# Side-chain swaps in a minibinder against a chemoreceptor zinc-binding domain

The binder covered a helical surface that mixed nonpolar side chains with polar residues and several glutamates. This surface belonged to a chemoreceptor zinc-binding domain-containing protein from a mine drainage metagenome.

Target sequence: MINKKLALHSVLKAKASHLKWLSYAQGMVDGIDCPLDSIPIQSTECEFGKWYYGEGREMLAELVLFHALEPPHEILHSLYKKIYELVQQRQMDEARKHMPGFLEVSRNLLETISFLEQEIDSFPPNH

Starting binder, 68 residues: MDELERFLNSDDWSGEDARRRRIIRRLLEMIARSDPDRARRLRRFARRFARLTGFDTPFVLDAIDAAD

Computed backbone of the complex, before any changes:
């Protein structure tokens, strides 16, 4: 049985981690100096990814919308890898051209999180 | 629609394809149980999910649009 309050807290923490990662990725494209360790290329290494394949999976694997998070998250890291490579080649204008699509996929991930939160919120409260 | 049932219940699928079909099935169930406003948002989400995952065939998109 899912602990509703704990699950919602866990998802909110994961969402915050994604937004932080996104903020650093935007900063990189804007020329802001930040550590590359803060913006991992591999989907399993960012804080959202660590949650998704660890604590999140343990807690939420029975929910269909939890699994719907994976495709947009994987696509997001694939797009990030492309943007990262362009930045490393100093092709900043070309990197910026990919940002609208990158941000659109991030919005899709956040929408999936929103529906997941609604699904968790529909469960009876713990006693 | 027998074709939708065969698609959703196919034994002839990979693990990744199986997960995607299960997600689509659940979304169709959620749409059918939702009020019109929530159903509209879920339908939009389901179409986007199908496009992102490469499951956006006319058959799947028609099934999403027909769910109510």
């Amino acid at each position: 049985m899912i602990n509703k309050k704990l699950a919602l807290h866990s998802v909110l923490k994961a969402k915050a981690s994604h937004l932080k990662w996104l903020s650093y990725a935007q900063g990189m494209v804007d020329g802001i100096d930040c550590p590359l360790d803060s913006i991992p290329i591999q989907s399993t290494e960012c804080e959202f990814g660590k949650w998704y394949y660890g604590e999140g999976r343990e807690m939420l694997a029975e929910l269909v919308l939890f699994h719907a998070l994976e495709p947009p998250h994987e696509i997001l890291h694939s797009l990030y890898k492309k943007i990262y490579e362009l930045v490393q080649q100093r092709q900043m204008d070309e990197a910026r051209k990919h940002m609208p699509g990158f941000l659109e996929v991030s919005r899709n991930l956040l929408e999936t999180i929103s529906f997941l939160e609604q699904e968790i919120d529909s469960f009876p409260p713990n006693h | 629609m027998d074709e939708l049932e065969r698609f959703l219940n196919s034994d002839d699928w990979s693990g990744e394809d199986a997960r995607r079909r299960r997600i689509i099935r659940r979304l169709l169930e959620m749409i059918a149980r939702s009020d019109p406003d929530r159903a509209r948002r879920l339908r939009r989400f389901a179409r986007r999910f199908a496009r992102l995952t490469g499951f956006d065939t006319p058959f799947v998109l028609d099934a999403i649009d027909a769910a109510d």

The binder faced the target with its second and third helices. Each variant was made from, and compared with, the best design so far, called the template. All structures and binding changes were computed predictions, not measurements.

## 1. F49→V

The F49→V variant's predicted engagement with the target faded. In the starting design, F49 on helix 3 lay against target A68 and P71; with valine, the binder could not be placed reliably. The shorter side chain probably could not cover this nonpolar patch, and F49 stayed.

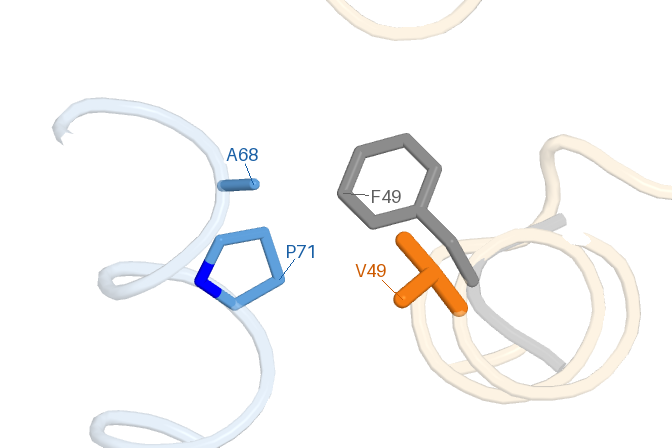
F49→V beside target A68 and P71, with the old side chain gray, the new one orange and target residues blue. The close-ups each come from a single predicted structure, whose polar contacts are dashed; a bond that most other predictions lack is treated as absent in the text.

## 2. F45→H

The F45→H variant was predicted to perform better than the template. On helix 3, phenylalanine had rested against target E111, T112 and F115. Histidine kept those contacts, reached N108 and hydrogen-bonded to E111 and T112, suggesting that a polar ring suited this partly polar site.

Elsewhere, binder R22 and M30 gained contact with target V64 and F115, respectively, while binder I23 and L52 lost target H67 and I75. This variant became the template.

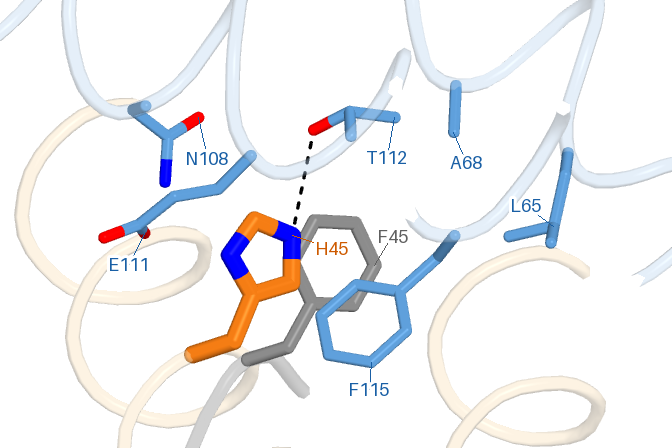
F45→H with target L65, A68, N108, E111, T112 and F115.

## 3. R22→Y, I23→F and H45→S

With R22→Y, I23→F and H45→S present, the binder's hold was expected to loosen greatly. On helix 2, R22 and I23 had met target V64, with I23 also touching target A68. No dependable complex emerged. Serine may have been too short to replace the histidine's contacts, although the combined swaps obscured the cause. None was kept.

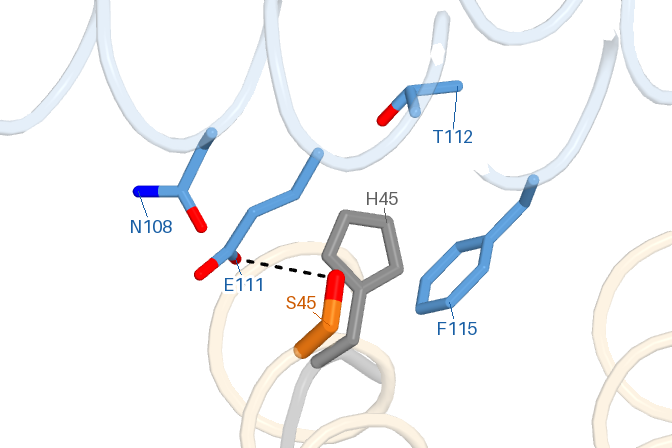
H45→S with target N108, E111, T112 and F115.

## 4. R38→M

After R38→M, the complex was predicted to form less readily. R38 on helix 3 had hydrogen-bonded to target Q118, and the variant's placement was uncertain. Methionine's side chain cannot donate that bond, a plausible reason for the decline. The template was unchanged.

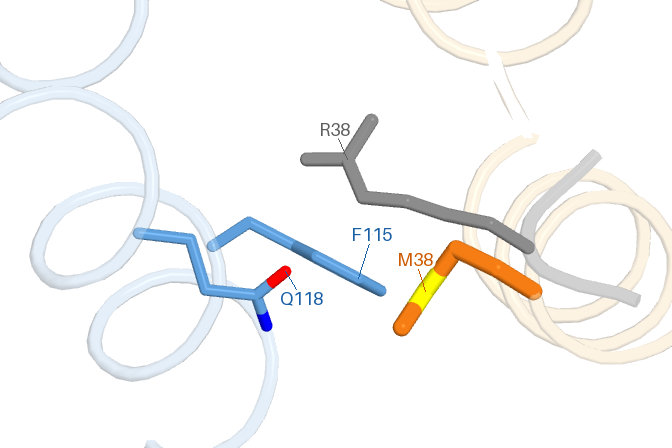
R38→M near target F115 and Q118.

## 5. M30→E

M30→E left the binder with much weaker predicted binding. M30 on helix 2 had nestled against target L65 and F115, whereas the variant found no convincing fit. Burying a charge against these hydrophobic residues was probably costly, and methionine was retained.

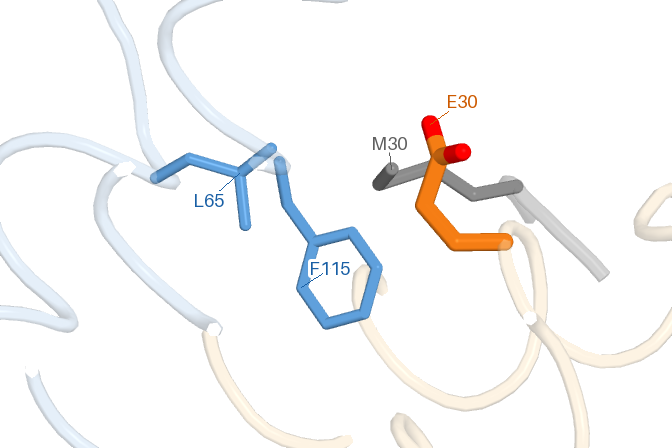
M30→E beside target L65 and F115.

## 6. E29→L

The E29→L variant's computed engagement weakened. Neither side chain at this helix 2 position touched the target consistently, so the contacts did not explain the result. The swap was dropped.

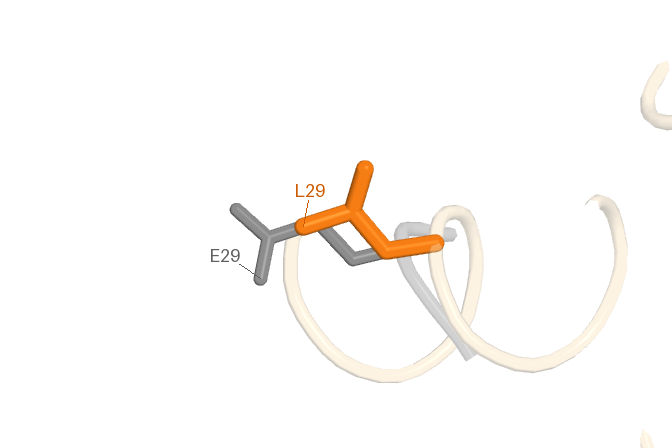
E29→L, with no target residue near enough to draw.

## 7. R22→Y, R48→V and T53→N

The variant carrying R22→Y, R48→V and T53→N performed far worse than the template in the prediction. Binder R22 had contacted target V64. On helix 3, R48 had only grazed target N108, and T53 had brushed target P71 and I75. The new contacts could not be established, nor the loss assigned to one swap, and the template stood.

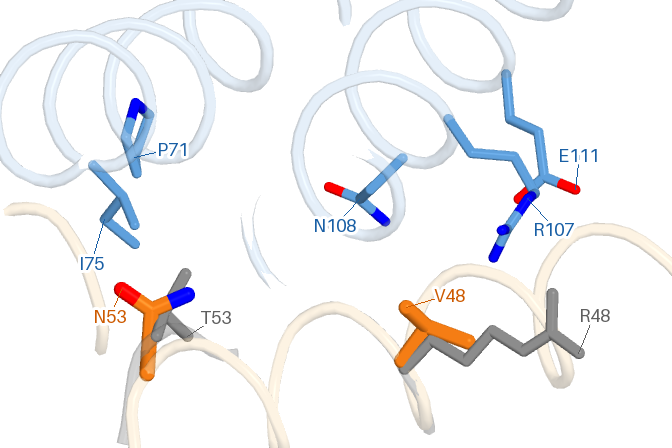
R48→V and T53→N with target P71, I75, R107, N108 and E111.

## 8. R38→W

With R38→W in place, the modelled hold loosened sharply, and no reliable binding arrangement remained. Like methionine, tryptophan removed the flexible, charged group that had bonded to target Q118. Its rigid bulk may also have fitted poorly beside target F115. Arginine stayed.

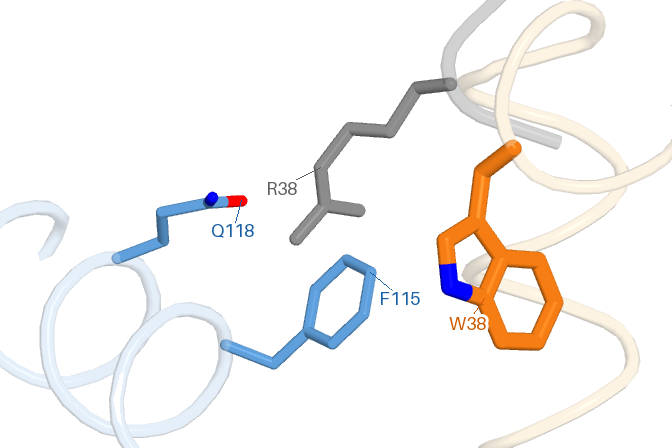
R38→W laid onto the template's pose, near target F115 and Q118.

## 9. R22→Y, R26→E and R48→K

Following R22→Y, R26→E and R48→K, the complex was expected to form far less readily. On helix 2, R22 and R26 had leaned on target V64, and R26 had formed a salt bridge with target E119. Charge reversal plausibly mattered more than the conservative swap near target N108, but the variant had no trustworthy pose and isolated no swap. It was discarded.

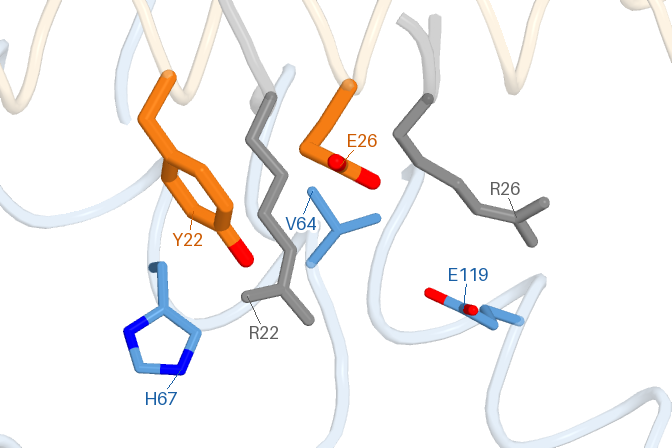
R26→E and R22→Y with target V64, H67 and E119.

## 10. H45→K

H45→K was predicted to leave the binder attached much less tightly. Histidine had supplied both packing and hydrogen bonds at target E111 and T112; the lysine variant lacked a well-defined position. A positive charge near E111 apparently could not substitute for the compact ring, and H45 remained.

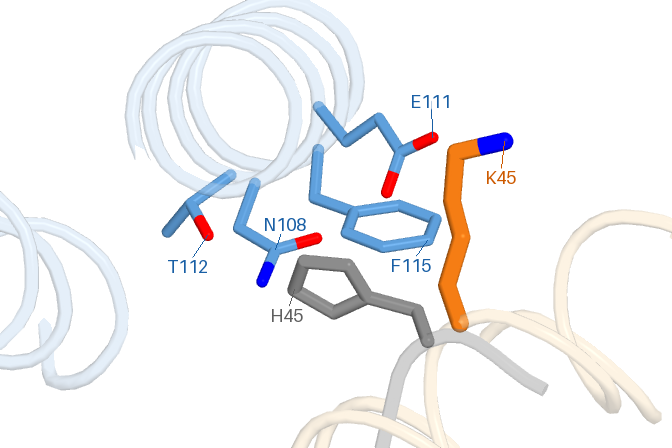
H45→K among target N108, E111, T112 and F115.

## 11. L52→A

The L52→A variant's modelled engagement diminished. L52 on helix 3 had sat against target V105 and N108. Alanine probably fell short of them, although the resulting complex was too uncertain to show this. The template did not change.

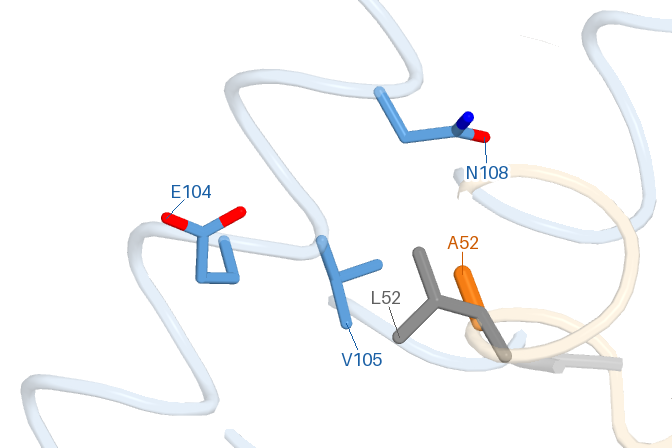
L52→A near target E104, V105 and N108.

## 12. L28→A, L52→I and F59→V

The variant with L28→A, L52→I and F59→V was predicted to perform far better than the template. I52 preserved leucine's contacts with target V105 and N108 and added target I75, while binder R51 gained a salt bridge to target E104.

Binder positions 28 (helix 2) and 59 (helix 4) made no lasting target contact before or after. Isoleucine's branching may have improved the fit, but indirect effects of the other swaps could not be excluded. All three were carried forward.

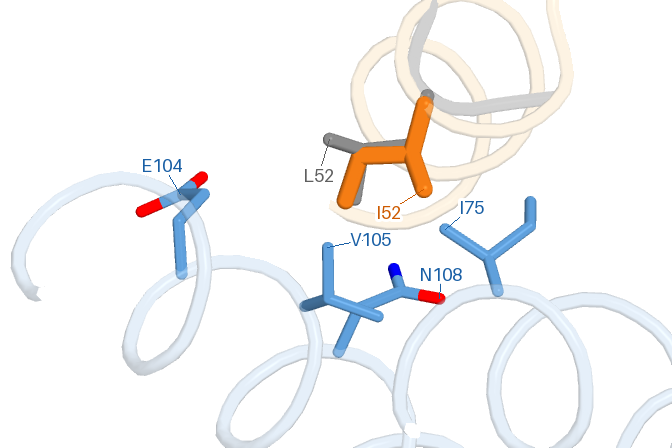
L52→I with target I75, E104, V105 and N108.

## 13. I23→V, R26→L and I52→L

With I23→V, R26→L and I52→L together, the predicted hold slackened greatly, and the binder's position became unclear. The swaps shortened the side chain facing target A68, removed the charge paired with target E119 and reshaped the residue touching target I75. Any of these might have contributed, and none was adopted.

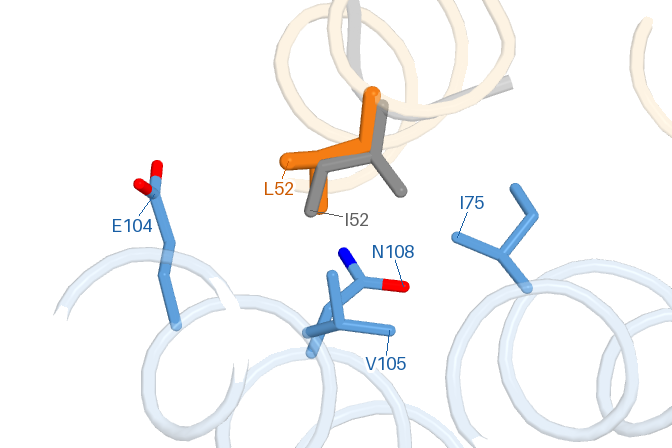
I52→L with target I75, E104, V105 and N108.

## 14. R26→E

When the binder underwent R26→E alone, its complex was predicted to form less readily. Glutamate still touched target V64, but the salt bridge to target E119 disappeared. Binder R22 and M30 also lost target V64 and F115, respectively. This suggested that the charge pair helped seat helix 2, and R26 was kept.

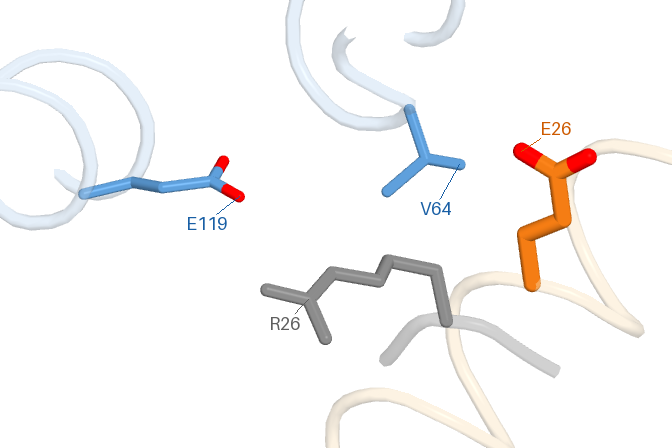
R26→E beside target V64 and E119.

## 15. R22→M, R41→V and L42→M

R22→M, R41→V and L42→M left computed binding far weaker. Binder R22 had met target V64; on helix 3, L42 had pressed against target F115, and R41 had skimmed target F115 and Q118. Packing around F115 may have suffered, but without a credible pose or separate swaps the cause remained open. The template was retained.

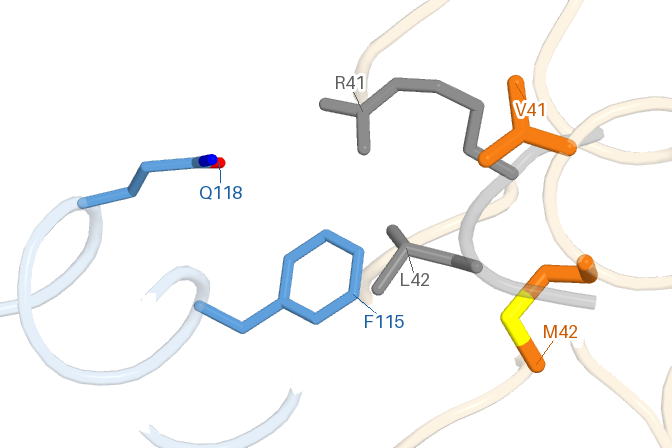
R41→V and L42→M laid onto the template's pose, near target F115 and Q118.

## 16. L42→V

The L42→V variant's predicted engagement intensified. Valine maintained the contact with target F115. Binder F49 gained target A68 and binder T53 gained target P71, while binder W13 and R22 left target V64. The smaller hydrophobic residue may have let helix 3 settle more favorably. This variant became the template.

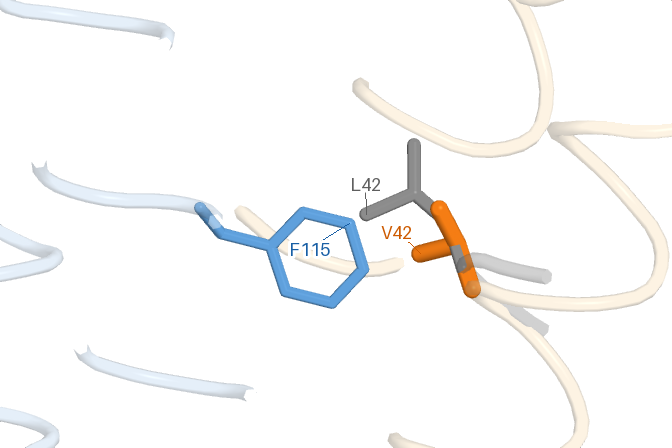
L42→V against target F115.

## 17. R20→H

The R20→H variant was predicted to perform worse than the template. R20 on helix 2 had made no persistent target contact, whereas histidine touched target P71, as did binder R19. However, binder F49 lost target A68 and binder T53 lost target P71. The new contacts may have displaced more useful ones, and the swap was set aside.

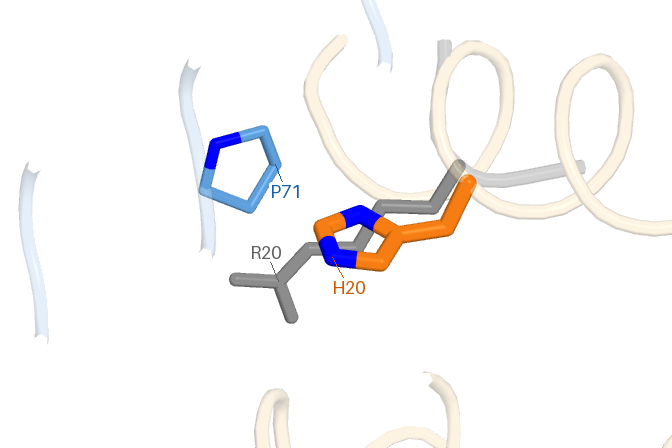
R20→H near target P71.

## 18. R26→E, D35→P and D68→A

With R26→E, D35→P and D68→A present, the hold was expected to loosen. E26 still lay against target V64 and L65, but put a like charge near target E119 in place of the salt bridge. Binder R22 regained target V64, and binder F49 lost target A68.

Binder loop positions 35 and 68 had no consistent target contact in either form. Charge reversal was the likeliest cause, given its effect alone in variant 14. The template stood.

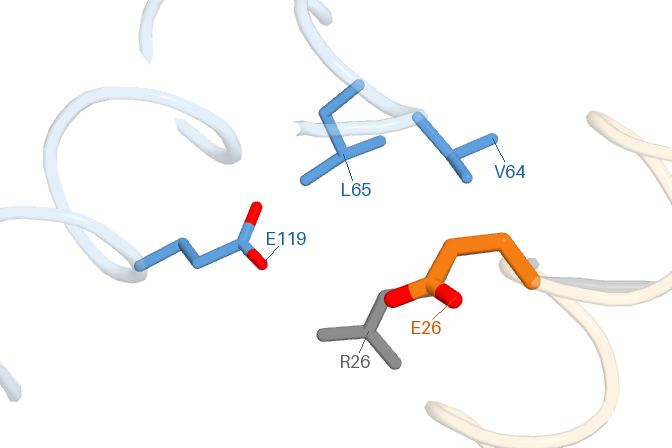
R26→E with target V64, L65 and E119.

## The best design and what the target favored

Variant 16 was the best overall, combining L28→A, L42→V, F45→H, L52→I and F59→V. Its predicted binding was far better than that of the starting design, and its interface was modelled with confidence.

Final sequence: MDELERFLNSDDWSGEDARRRRIIRRLAEMIARSDPDRARRVRRHARRFARITGFDTPVVLDAIDAAD

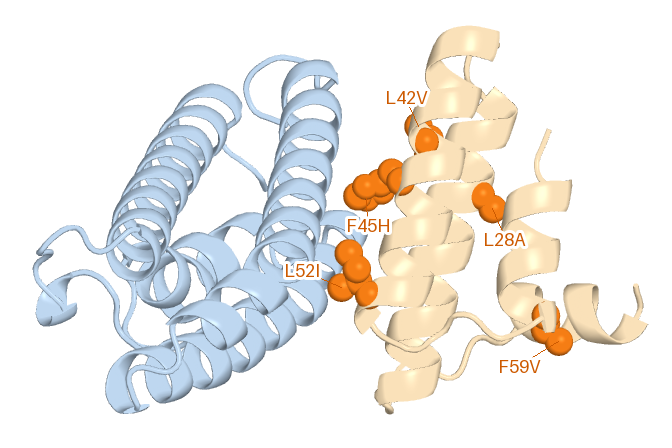
The final complex, with the target pale blue, the binder pale orange and side chains that differ from the start as orange spheres.

On binder helix 3, the predictions favored histidine at 45, whose ring met target F115 and finally hydrogen-bonded to target N108, E111 and T112. They also favored arginine at 38 for target Q118, a small hydrophobic valine at 42 for target F115, and phenylalanine at 49 over target A68, P71 and P72. Position 52 suited a hydrophobic side chain larger than alanine, although isoleucine's advantage appeared only alongside other swaps.

On helix 2, the predictions favored arginine at 26 opposite target E119 and nonpolar methionine at 30 against target L65 and F115. Binder R19 paired with target E70, and binder I23 touched target A68, but neither was tested alone.

The changes to avoid, according to the predictions, were glutamate at binder positions 26 or 30, lysine at 45, methionine or tryptophan at 38, and shorter side chains at 49 or 52. Positions without persistent target contact were not automatically free to change, since swaps at both 20 and 29 weakened predicted binding.